Antibody Fv variants against an Escherichia tail fiber assembly protein

Target, an Escherichia tail fiber assembly protein or one domain of it: MINIKNFTPYIPENPPVAWASYLISEDGQDWYECQTQFAEDTYKVAYGSDGIVRSISGDVSALFPLNMSVAEVESLPDGADIDGNWVFDGESVVARTLTAEEWQANAESQRSALISD

Starting Fv: VH: QVQLQQSGPRLVRPSQTLSLTCAISGDSILNLKVAWSWIRQSPSRGLEWLGRTRFRLVWRNDYAVSVKSRITVNPDTSRNQFTLQLNSVTPEDTALYYCARLFFNQDEGSGSYFDYWGQGTLVTVSS VL: QSALTQPASVSGSPGQSITISCTGTSSGKEKYIFINWYQQHPDKAPKVLLYEDNKRASGVSSRFSGSKSGNTASLTISGLQAEDQADYHCSSEKGKNQYVFGGGTKLTVL

Computed backbone of the complex, before any changes:
């Protein structure tokens, strides 16, 4: 499975579209050119340096991984989303482990929603 | 403000090729954040996505499985427009045809949606 | 036959809230990650209302809201008005660069 790391902005020598934004990976791959490496029947996930999944699509051309990495996965767990609760662990998308502070914030938000309505 | 203006014949004979054109104003067909799509609507099938063309330094096309043996979507960069060709039509291809821009929400998410639509062209396939 | 199932029709009175459902049938391989919603008045092209399940498109009233639970998405219209009478379509990317629409729901405002 493809995992291309750390796309950052750059200016190619002869840009085909002069006003477009371009990205280059840590290993020197242009974002638009490398898209042909991804399979059609997979999901593509963009994730940050913290592992948190920020974008998901079956269509690699739907992504623009600014300051992110892109991995290819065959499947997604039920409920997978880009809400900050999912991480790429190097092989698959898994639920993010919440800290105690995050658990407290979620519980308070849930209680407030029930009371205020 | 993006506008999509459709043109093309409204009557096509069975076994012939249906051809429609979508002219783009207020955007470039080379926009790297979008795809240019054709969608049709009929009472029996509702809205049906047919295919798209998109520019990602090269042109790439995707077609609905149901029509992929008969469809071509072609960009024309010099005229800032794109076309639908649907070969070997039958009366079941009678529908209201739309072109639409598929916007990819790359900066704030990863979803995509059709944000601008042409006015629609009713195409009848009949002897 | 659509892979996204919507009721054929829904009705409500001015000022009421109504909900339109959009239910995906799934095989083990395909997931409908994000649902979009379109409004279509007679003789007009569809217009996007919501994307990514619950985000409102620019200029769309906060009376329109969306949610998703499991494989069912819902569009809720609160404070129903006469101009809300229209057809409503859900859609999603169906993996492998395919797009699908639900069968559509005709909303009647009585």
């Amino acid at each position: 499975m493809i995992n291309i790391k750390n796309f950052t902005p750059y200016i190619p020598e002869n840009p085909p579209v002069a006003w477009a934004s371009y990205l280059i990976s840590e290993d020197g791959q242009d974002w638009y050119e490398c898209q042909t490496q991804f399979a059609e029947d997979t999901y593509k996930v963009a994730y940050g340096s913290d592992g948190i999944v920020r974008s998901i699509s079956g269509d690699v051309s739907a992504l623009f991984p600014l300051n992110m990495s892109v991995a290819e996965v065959e499947s997604l767990p039920d409920g997978a989303d880009i809400d900050g609760n999912w991480v790429f662990d190097g092989e698959s998308v898994v639920a993010r482990t919440l800290t105690a502070e995050e658990w407290q914030a979620n519980a308070e938000s849930q209680r407030s929603a029930l009371i205020s309505d | 403000q993006v506008q999509l203006q459709q043109s093309g014949p409204r009557l096509v004979r069975p076994s012939q090729t249906l051809s429609l054109t979508c002219a783009i104003s207020g955007d470039s067909i080379l926009n790297l954040k979008v795809a240019w799509s054709w969608i049709r609507q009929s009472p029996s099938r509702g809205l049906e996505w047919l295919g798209r063309t998109r520019f990602r330094l090269v042109w790439r096309n995707d077609y609905a499985v149901s029509v992929k043996s008969r469809i071509t979507v072609n960009p024309d960069t010099s005229r800032n427009q794109f076309t639908l060709q649907l070969n070997s039509v039958t009366p079941e291809d009678t529908a209201l045809y739309y072109c639409a821009r598929l916007f990819f929400n790359q900066d704030e998410g990863s979803g995509s949606y059709f944000d601008y639509w042409g006015q629609g062209t009713l195409v009848t396939v009949s002897s | 036959q659509s892979a996204l199932t919507q009721p054929a029709s829904v009705s409500g009175s001015p000022g009421q809230s109504i909900t339109i459902s959009c239910t995906g049938t799934s095989s083990g391989k395909e997931k409908y990650i994000f649902i979009n919603w379109y409004q279509q008045h007679p003789d007009k092209a569809p217009k996007v209302l919501l994307y990514e399940d619950n985000k409102r498109a620019s200029g769309v009233s906060s009376r329109f809201s969306g949610s998703k639970s499991g494989n069912t998405a819902s569009l809720t219209i609160s404070g129903l008005q006469a101009e809300d009478q229209a057809d409503y379509h859900c859609s999603s990317e169906k993996g492998k660069n395919q797009y699908v629409f639900g069968g559509g729901t005709k909303l009647t405002v009585l």

HC and LC mark residues of the binder's heavy and light chains, and numbering runs sequentially along each chain shown, without an antibody scheme. However plausible they look, all structures and binding effects here are computed, and none is measured.

The modelled site centres on a target strand containing Ser55, Ile56 and Ser57 and the stretch that follows it, through Asp59 and Ser61 to Phe64. CDR-H3 lies along this segment, while CDR-H2 directs basic side chains at target Asp59 and Ser61. On one flank, HC leucines meet target Pro16, Ala20 and Tyr32. On the other, the LC loops reach target Asp41, Tyr43, Asp78 and Ile82. Each candidate is built on and compared with the template, meaning the best design so far.

1. LC Lys29 to Arg. In the starting Fv, this CDR-L1 lysine hydrogen-bonds to target Tyr43 through its backbone. The modelled interface after the replacement is plausibly as stable as before. The arginine only grazes target Tyr43. Both side chains are long and positive, and the original contact uses the main chain, so the exchange probably has little to alter. The template keeps LC Lys29.

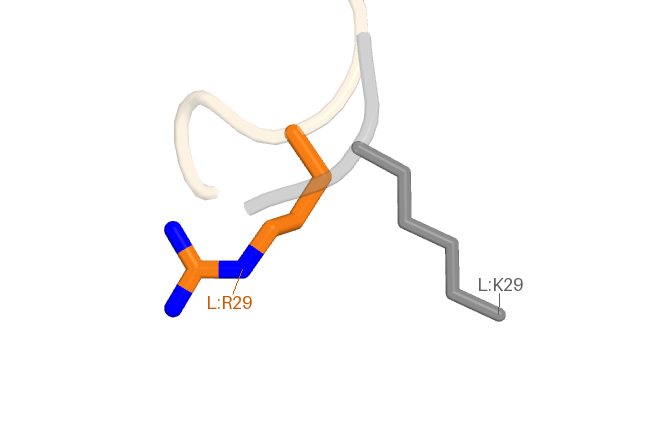
LC Lys29 to Arg, with the old side chain gray and the new one orange; target residues, blue in close-ups, are too distant to appear here. Dashes in these pictures mark polar contacts in a single prediction; the text follows the consensus of the predictions, so the two can differ.

2. HC Ser110 to Gly. The serine, in CDR-H3, rests against target Ser55 and hydrogen-bonds to the backbone of target Ile56. With glycine in place, predicted binding rises. The glycine makes only light contact with target Ser55, Ile56, Ser57, Ala62 and Leu63. Elsewhere, HC Leu30 gains target Trp19 and HC Leu57 moves from target Pro16 to Val17, while HC Leu32 leaves target Tyr32. HC Arg54 loses its salt bridge to target Asp59 but gains a hydrogen bond to the target Ser61 backbone. Glycine's small size and backbone freedom may let the loop settle better against the target strand. This candidate becomes the template.

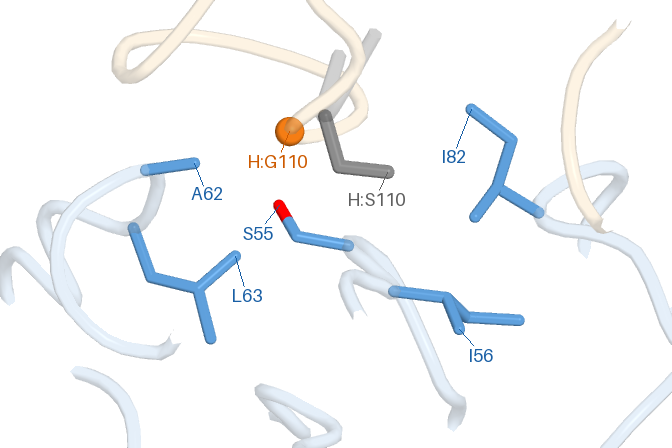
HC Ser110 to Gly, with target Ser55, Ile56, Ala62, Leu63 and Ile82.

3. HC Gly109 to Trp. In the template, this CDR-H3 glycine forms a backbone-to-backbone hydrogen bond with target Ile56. The replacement is predicted to make the Fv a far looser binder than the template. The tryptophan lies against target Met68, the bond to target Ile56 is gone, and the Fv shifts on the target. HC Glu108 also loses its backbone hydrogen bond to target Ser55, and HC Gln106 leaves target Leu63. The likely reason is that a bulky indole cannot fit where the main chains approach so closely. HC Gly109 stays.

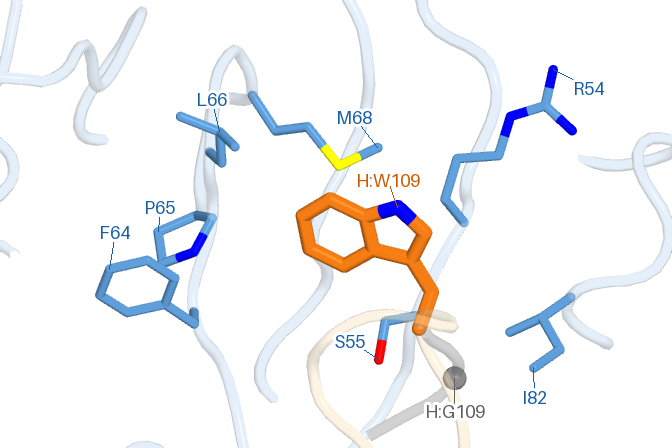
HC Gly109 to Trp, with target residues including Ser55, Phe64, Met68 and Ile82.

4. HC Arg54 to Lys. This CDR-H2 arginine leans on target Ser61 and hydrogen-bonds to its side chain and backbone. After the replacement, the interface is predicted to be much more stable. The lysine forms a salt bridge with target Asp59 while still hydrogen-bonding to target Ser61. HC Gln106 also gains a bond to the target Ser61 backbone and contact with target Ala62. Since the charge is unchanged, geometry probably matters: a compact ammonium group may fit between the aspartate and serine better than a broad guanidinium. HC Lys54 joins HC Gly110 in the template.

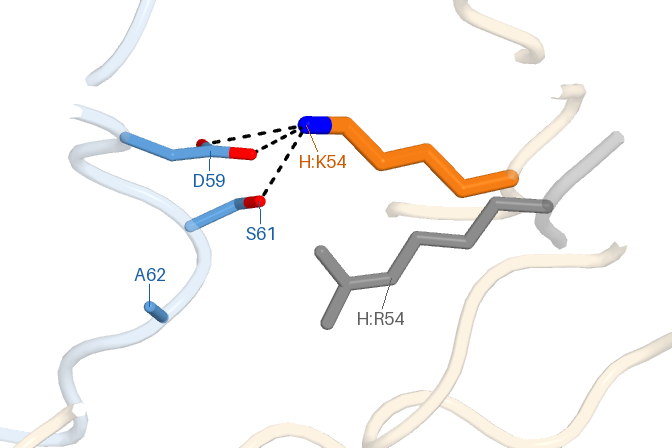
HC Arg54 to Lys, with target Asp59, Ser61 and Ala62.

5. LC Ile33 to Leu. The isoleucine, in CDR-L1, sits against target Tyr43 and Ile56. With leucine in place, computed binding falls. The leucine keeps those partners and adds target Ser57. Farther away, HC Leu32 loses target Trp19, while HC Leu57 reaches target Pro16 and HC Arg60 bonds to target Gln35. These contacts do not readily explain the decline, though the beta-branched shape of isoleucine may suit this surface better. The template retains LC Ile33.

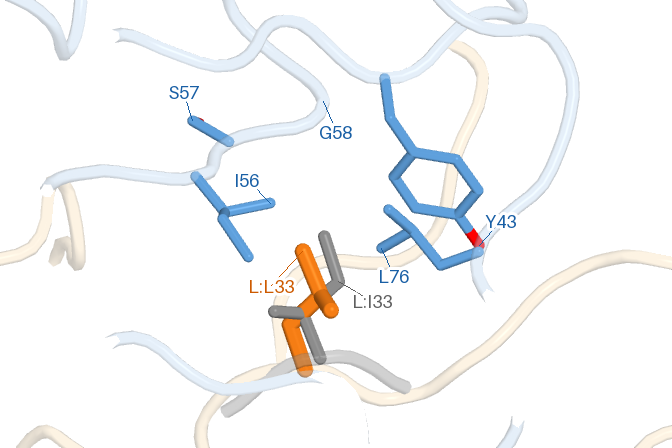
LC Ile33 to Leu, with target Tyr43, Ile56, Ser57, Gly58 and Leu76.

6. LC Lys96 to Gly. This CDR-L3 lysine contacts target Asp41, and its backbone hydrogen-bonds to that of target Glu40. The replacement is expected to leave the Fv neither a tighter nor a looser binder. Glycine preserves the backbone bond and gives up the contact with target Asp41. The lysine side chain therefore seems to contribute little, despite its acidic neighbours. The template is unchanged.

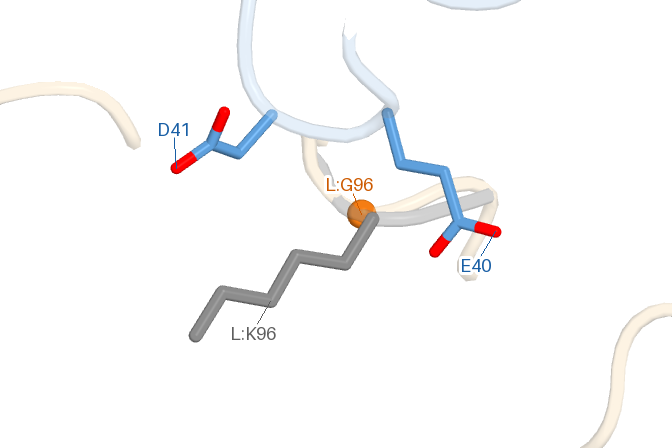
LC Lys96 to Gly, with target Glu40 and Asp41.

7. LC Glu93 to Thr. In the template, this CDR-L3 glutamate hydrogen-bonds to target Ser57 and to the backbone of target Gly58. The modelled interface after the replacement is plausibly less stable. Threonine finds no lasting partner on the target. LC Lys96 moves its side-chain contact from target Asp41 to Glu40, and HC Leu32 loses target Trp19. Although threonine can form hydrogen bonds, it is probably too short to span this gap. LC Glu93 is kept.

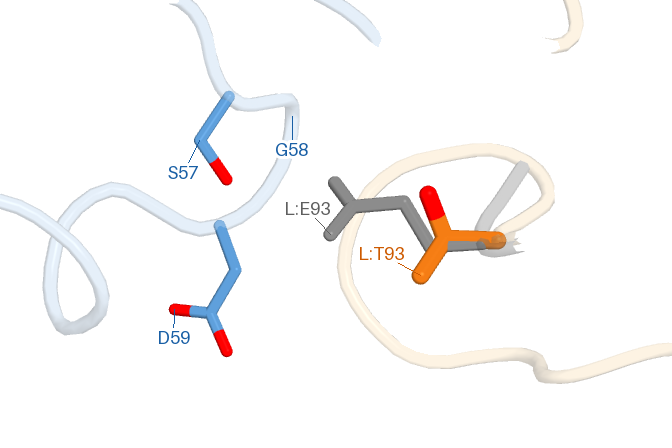
LC Glu93 to Thr, with target Ser57, Gly58 and Asp59.

8. HC Gly110 to Asn. The CDR-H3 glycine skims target Ser55, Ile56, Ser57, Ala62 and Leu63. With asparagine in place, predicted binding falls steeply. The new side chain only brushes target Ser55, Ala62 and Ile82. HC Lys54 now rests on target Ser61 but loses its hydrogen bond there and its salt bridge to target Asp59, although HC Arg56 gains a bond to the target Ser61 backbone. As serine also ranks below glycine, a side chain here probably crowds the loop or disfavors the backbone shape it needs. HC Gly110 remains in the template.

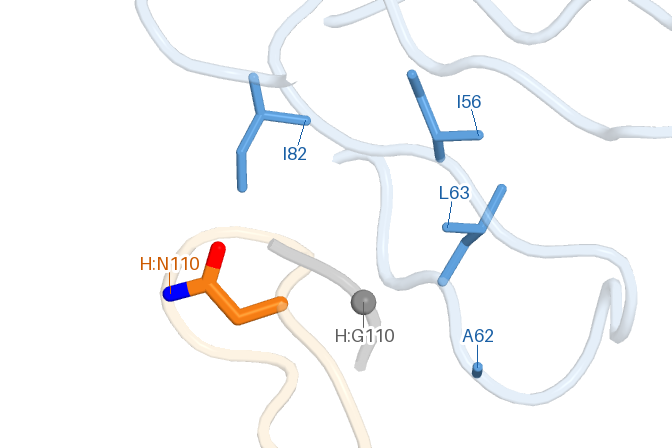
HC Gly110 to Asn, with target Ile56, Ala62, Leu63 and Ile82.

9. LC Gly95 to Leu. This CDR-L3 glycine has only a glancing contact with target Glu40. The replacement is predicted to make the Fv a tighter binder than the template. Leucine lies across target Asp41, Thr42 and Tyr43. LC Lys29 gains a salt bridge to target Glu74 and hydrogen bonds to the backbones of target Asp41 and Glu74. In exchange, LC Ile33 leaves target Tyr43 and LC Glu93 loses its bond to target Ser57. The leucine probably fills space that glycine leaves empty, and the new polar contacts may add to the benefit. LC Leu95 is carried forward.

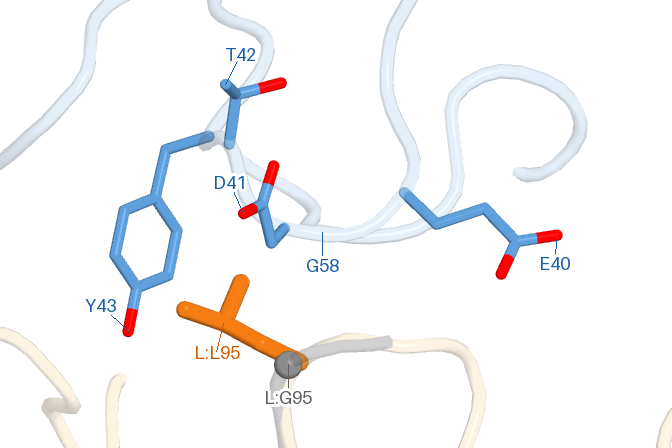
LC Gly95 to Leu, with target Glu40, Asp41, Thr42, Tyr43 and Gly58.

10. HC Leu57 to Phe. The leucine, in CDR-H2, rests on target Val17 and Tyr32. After the replacement, the computed interface is about as stable as before. The ring keeps those contacts and adds target Pro16, and LC Glu93 regains its bond to target Ser57. However, HC Phe55 loses target Val17 and HC Leu32 loses target Ala20, so gains and losses may cancel. The template keeps its leucine.

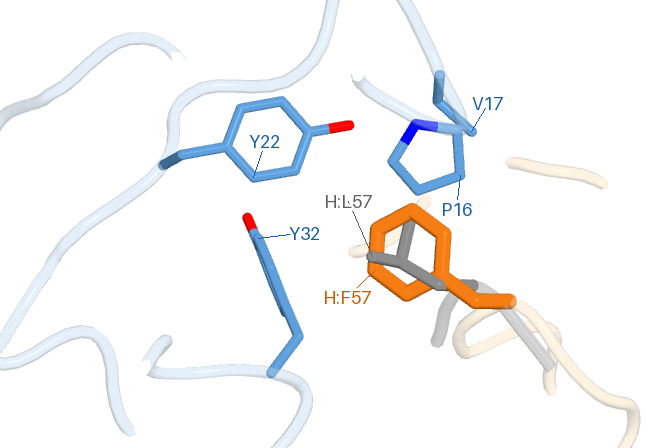
HC Leu57 to Phe, with target Pro16, Val17, Tyr22 and Tyr32.

11. HC Leu57 to Ile. The starting point is again the leucine against target Val17 and Tyr32. With isoleucine in place, predicted binding stays level. The isomer touches target Pro16 and Tyr22 as well as the earlier partners. This nonpolar patch appears to accept different shapes without rewarding wider coverage. The replacement is not carried forward.

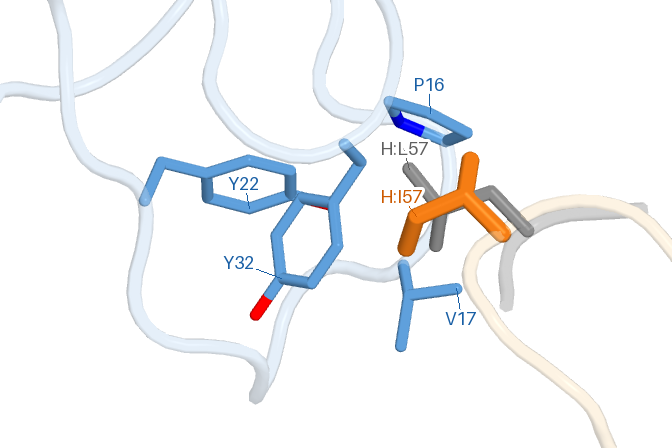
HC Leu57 to Ile, with target Pro16, Val17, Tyr22 and Tyr32.

12. HC Leu57 to Pro. The same leucine, in contact with target Val17 and Tyr32, gives way to a residue whose ring constrains the backbone. The candidate is expected to bind neither more tightly nor more loosely than the template. Proline meets target Pro16 and Tyr32 but not Val17. Every residue tried here is nonpolar and reaches target Tyr32, which may be all this position needs. HC Leu57 stays.

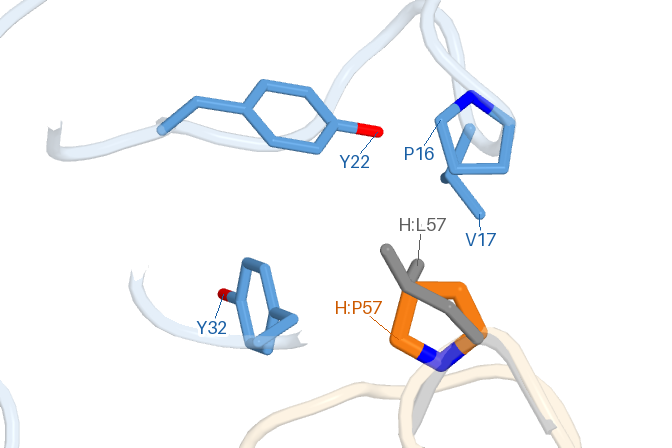
HC Leu57 to Pro, with target Pro16, Val17, Tyr22 and Tyr32.

13. HC Arg60 to Lys. This CDR-H2 arginine only just reaches target Thr36. The modelled interface after the replacement is plausibly as stable as the template's. The lysine makes no persistent contact with the target. Unlike the same exchange at HC position 54, this one finds no acidic partner, which probably explains its lack of effect. The template is unchanged.

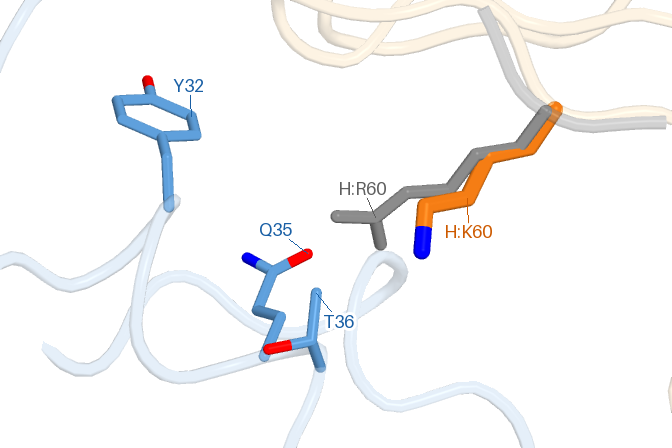
HC Arg60 to Lys, with target Tyr32, Gln35 and Thr36.

14. HC Gln106 to Met. The glutamine, in CDR-H3, hydrogen-bonds to the target Ser61 backbone and lies along target Ala62, Leu63 and Phe64. With methionine in place, computed binding holds level. Of those partners, methionine retains only target Phe64. Meanwhile HC Arg56 picks up a bond to the target Ser61 backbone and HC Leu57 reaches target Tyr22, which may compensate. HC Gln106 is retained.

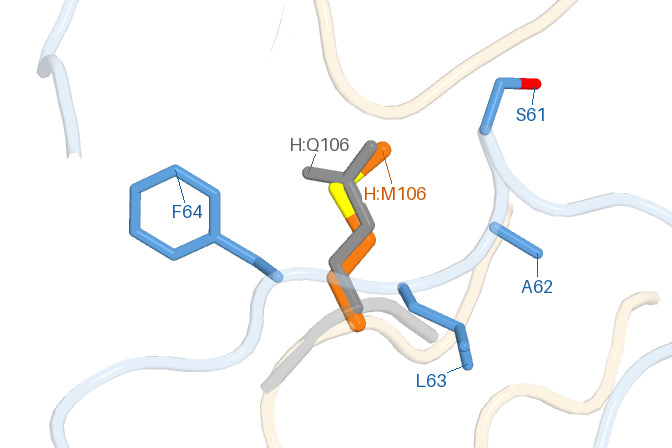
HC Gln106 to Met, with target Ser61, Ala62, Leu63 and Phe64.

The best design overall is candidate 9, which carries HC Arg54 to Lys, HC Ser110 to Gly and LC Gly95 to Leu. It ranks far above the starting Fv in predicted binding, and its interface is modelled with confidence.

Final Fv: VH: QVQLQQSGPRLVRPSQTLSLTCAISGDSILNLKVAWSWIRQSPSRGLEWLGRTKFRLVWRNDYAVSVKSRITVNPDTSRNQFTLQLNSVTPEDTALYYCARLFFNQDEGGGSYFDYWGQGTLVTVSS VL: QSALTQPASVSGSPGQSITISCTGTSSGKEKYIFINWYQQHPDKAPKVLLYEDNKRASGVSSRFSGSKSGNTASLTISGLQAEDQADYHCSSEKLKNQYVFGGGTKLTVL

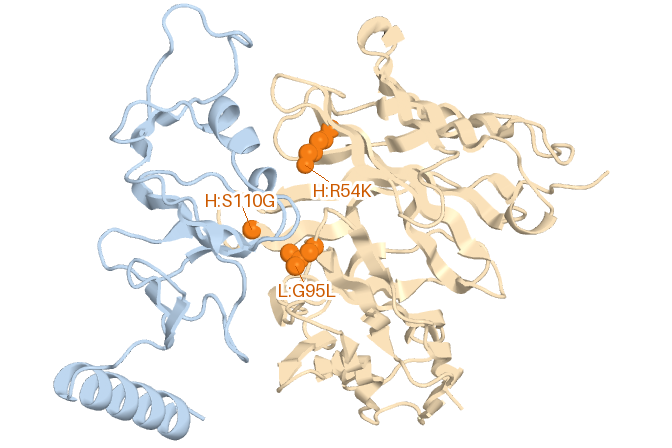
The whole final complex, with the target pale blue, the binder pale orange and the side chains that differ from the start as orange spheres.

Against this target, the predictions favor a CDR-H3 that brings its main chain close to the strand at target Ser55 and Ile56, with glycine at HC positions 109 and 110. They also favor positive charge beside target Asp59, supplied by HC Arg52 and HC Lys54, with lysine much preferred to arginine at the latter position. On the LC side, leucine at position 95 is preferred to glycine for covering target Asp41 to Tyr43, and isoleucine at position 33 is preferred to leucine against target Ile56. LC Glu93 ranks above threonine, although that comparison precedes LC Leu95 and its hydrogen bonds are absent from the final model.

HC position 57 accepts each nonpolar side chain tried against target Tyr32, and the replacements at HC positions 60 and 106 and LC positions 29 and 96 make little predicted difference in the templates used. What the predictions most strongly advise against is added bulk at HC positions 109 and 110, where it appears to disturb the backbone pairing with the target strand or the polar contacts at target Asp59 and Ser61.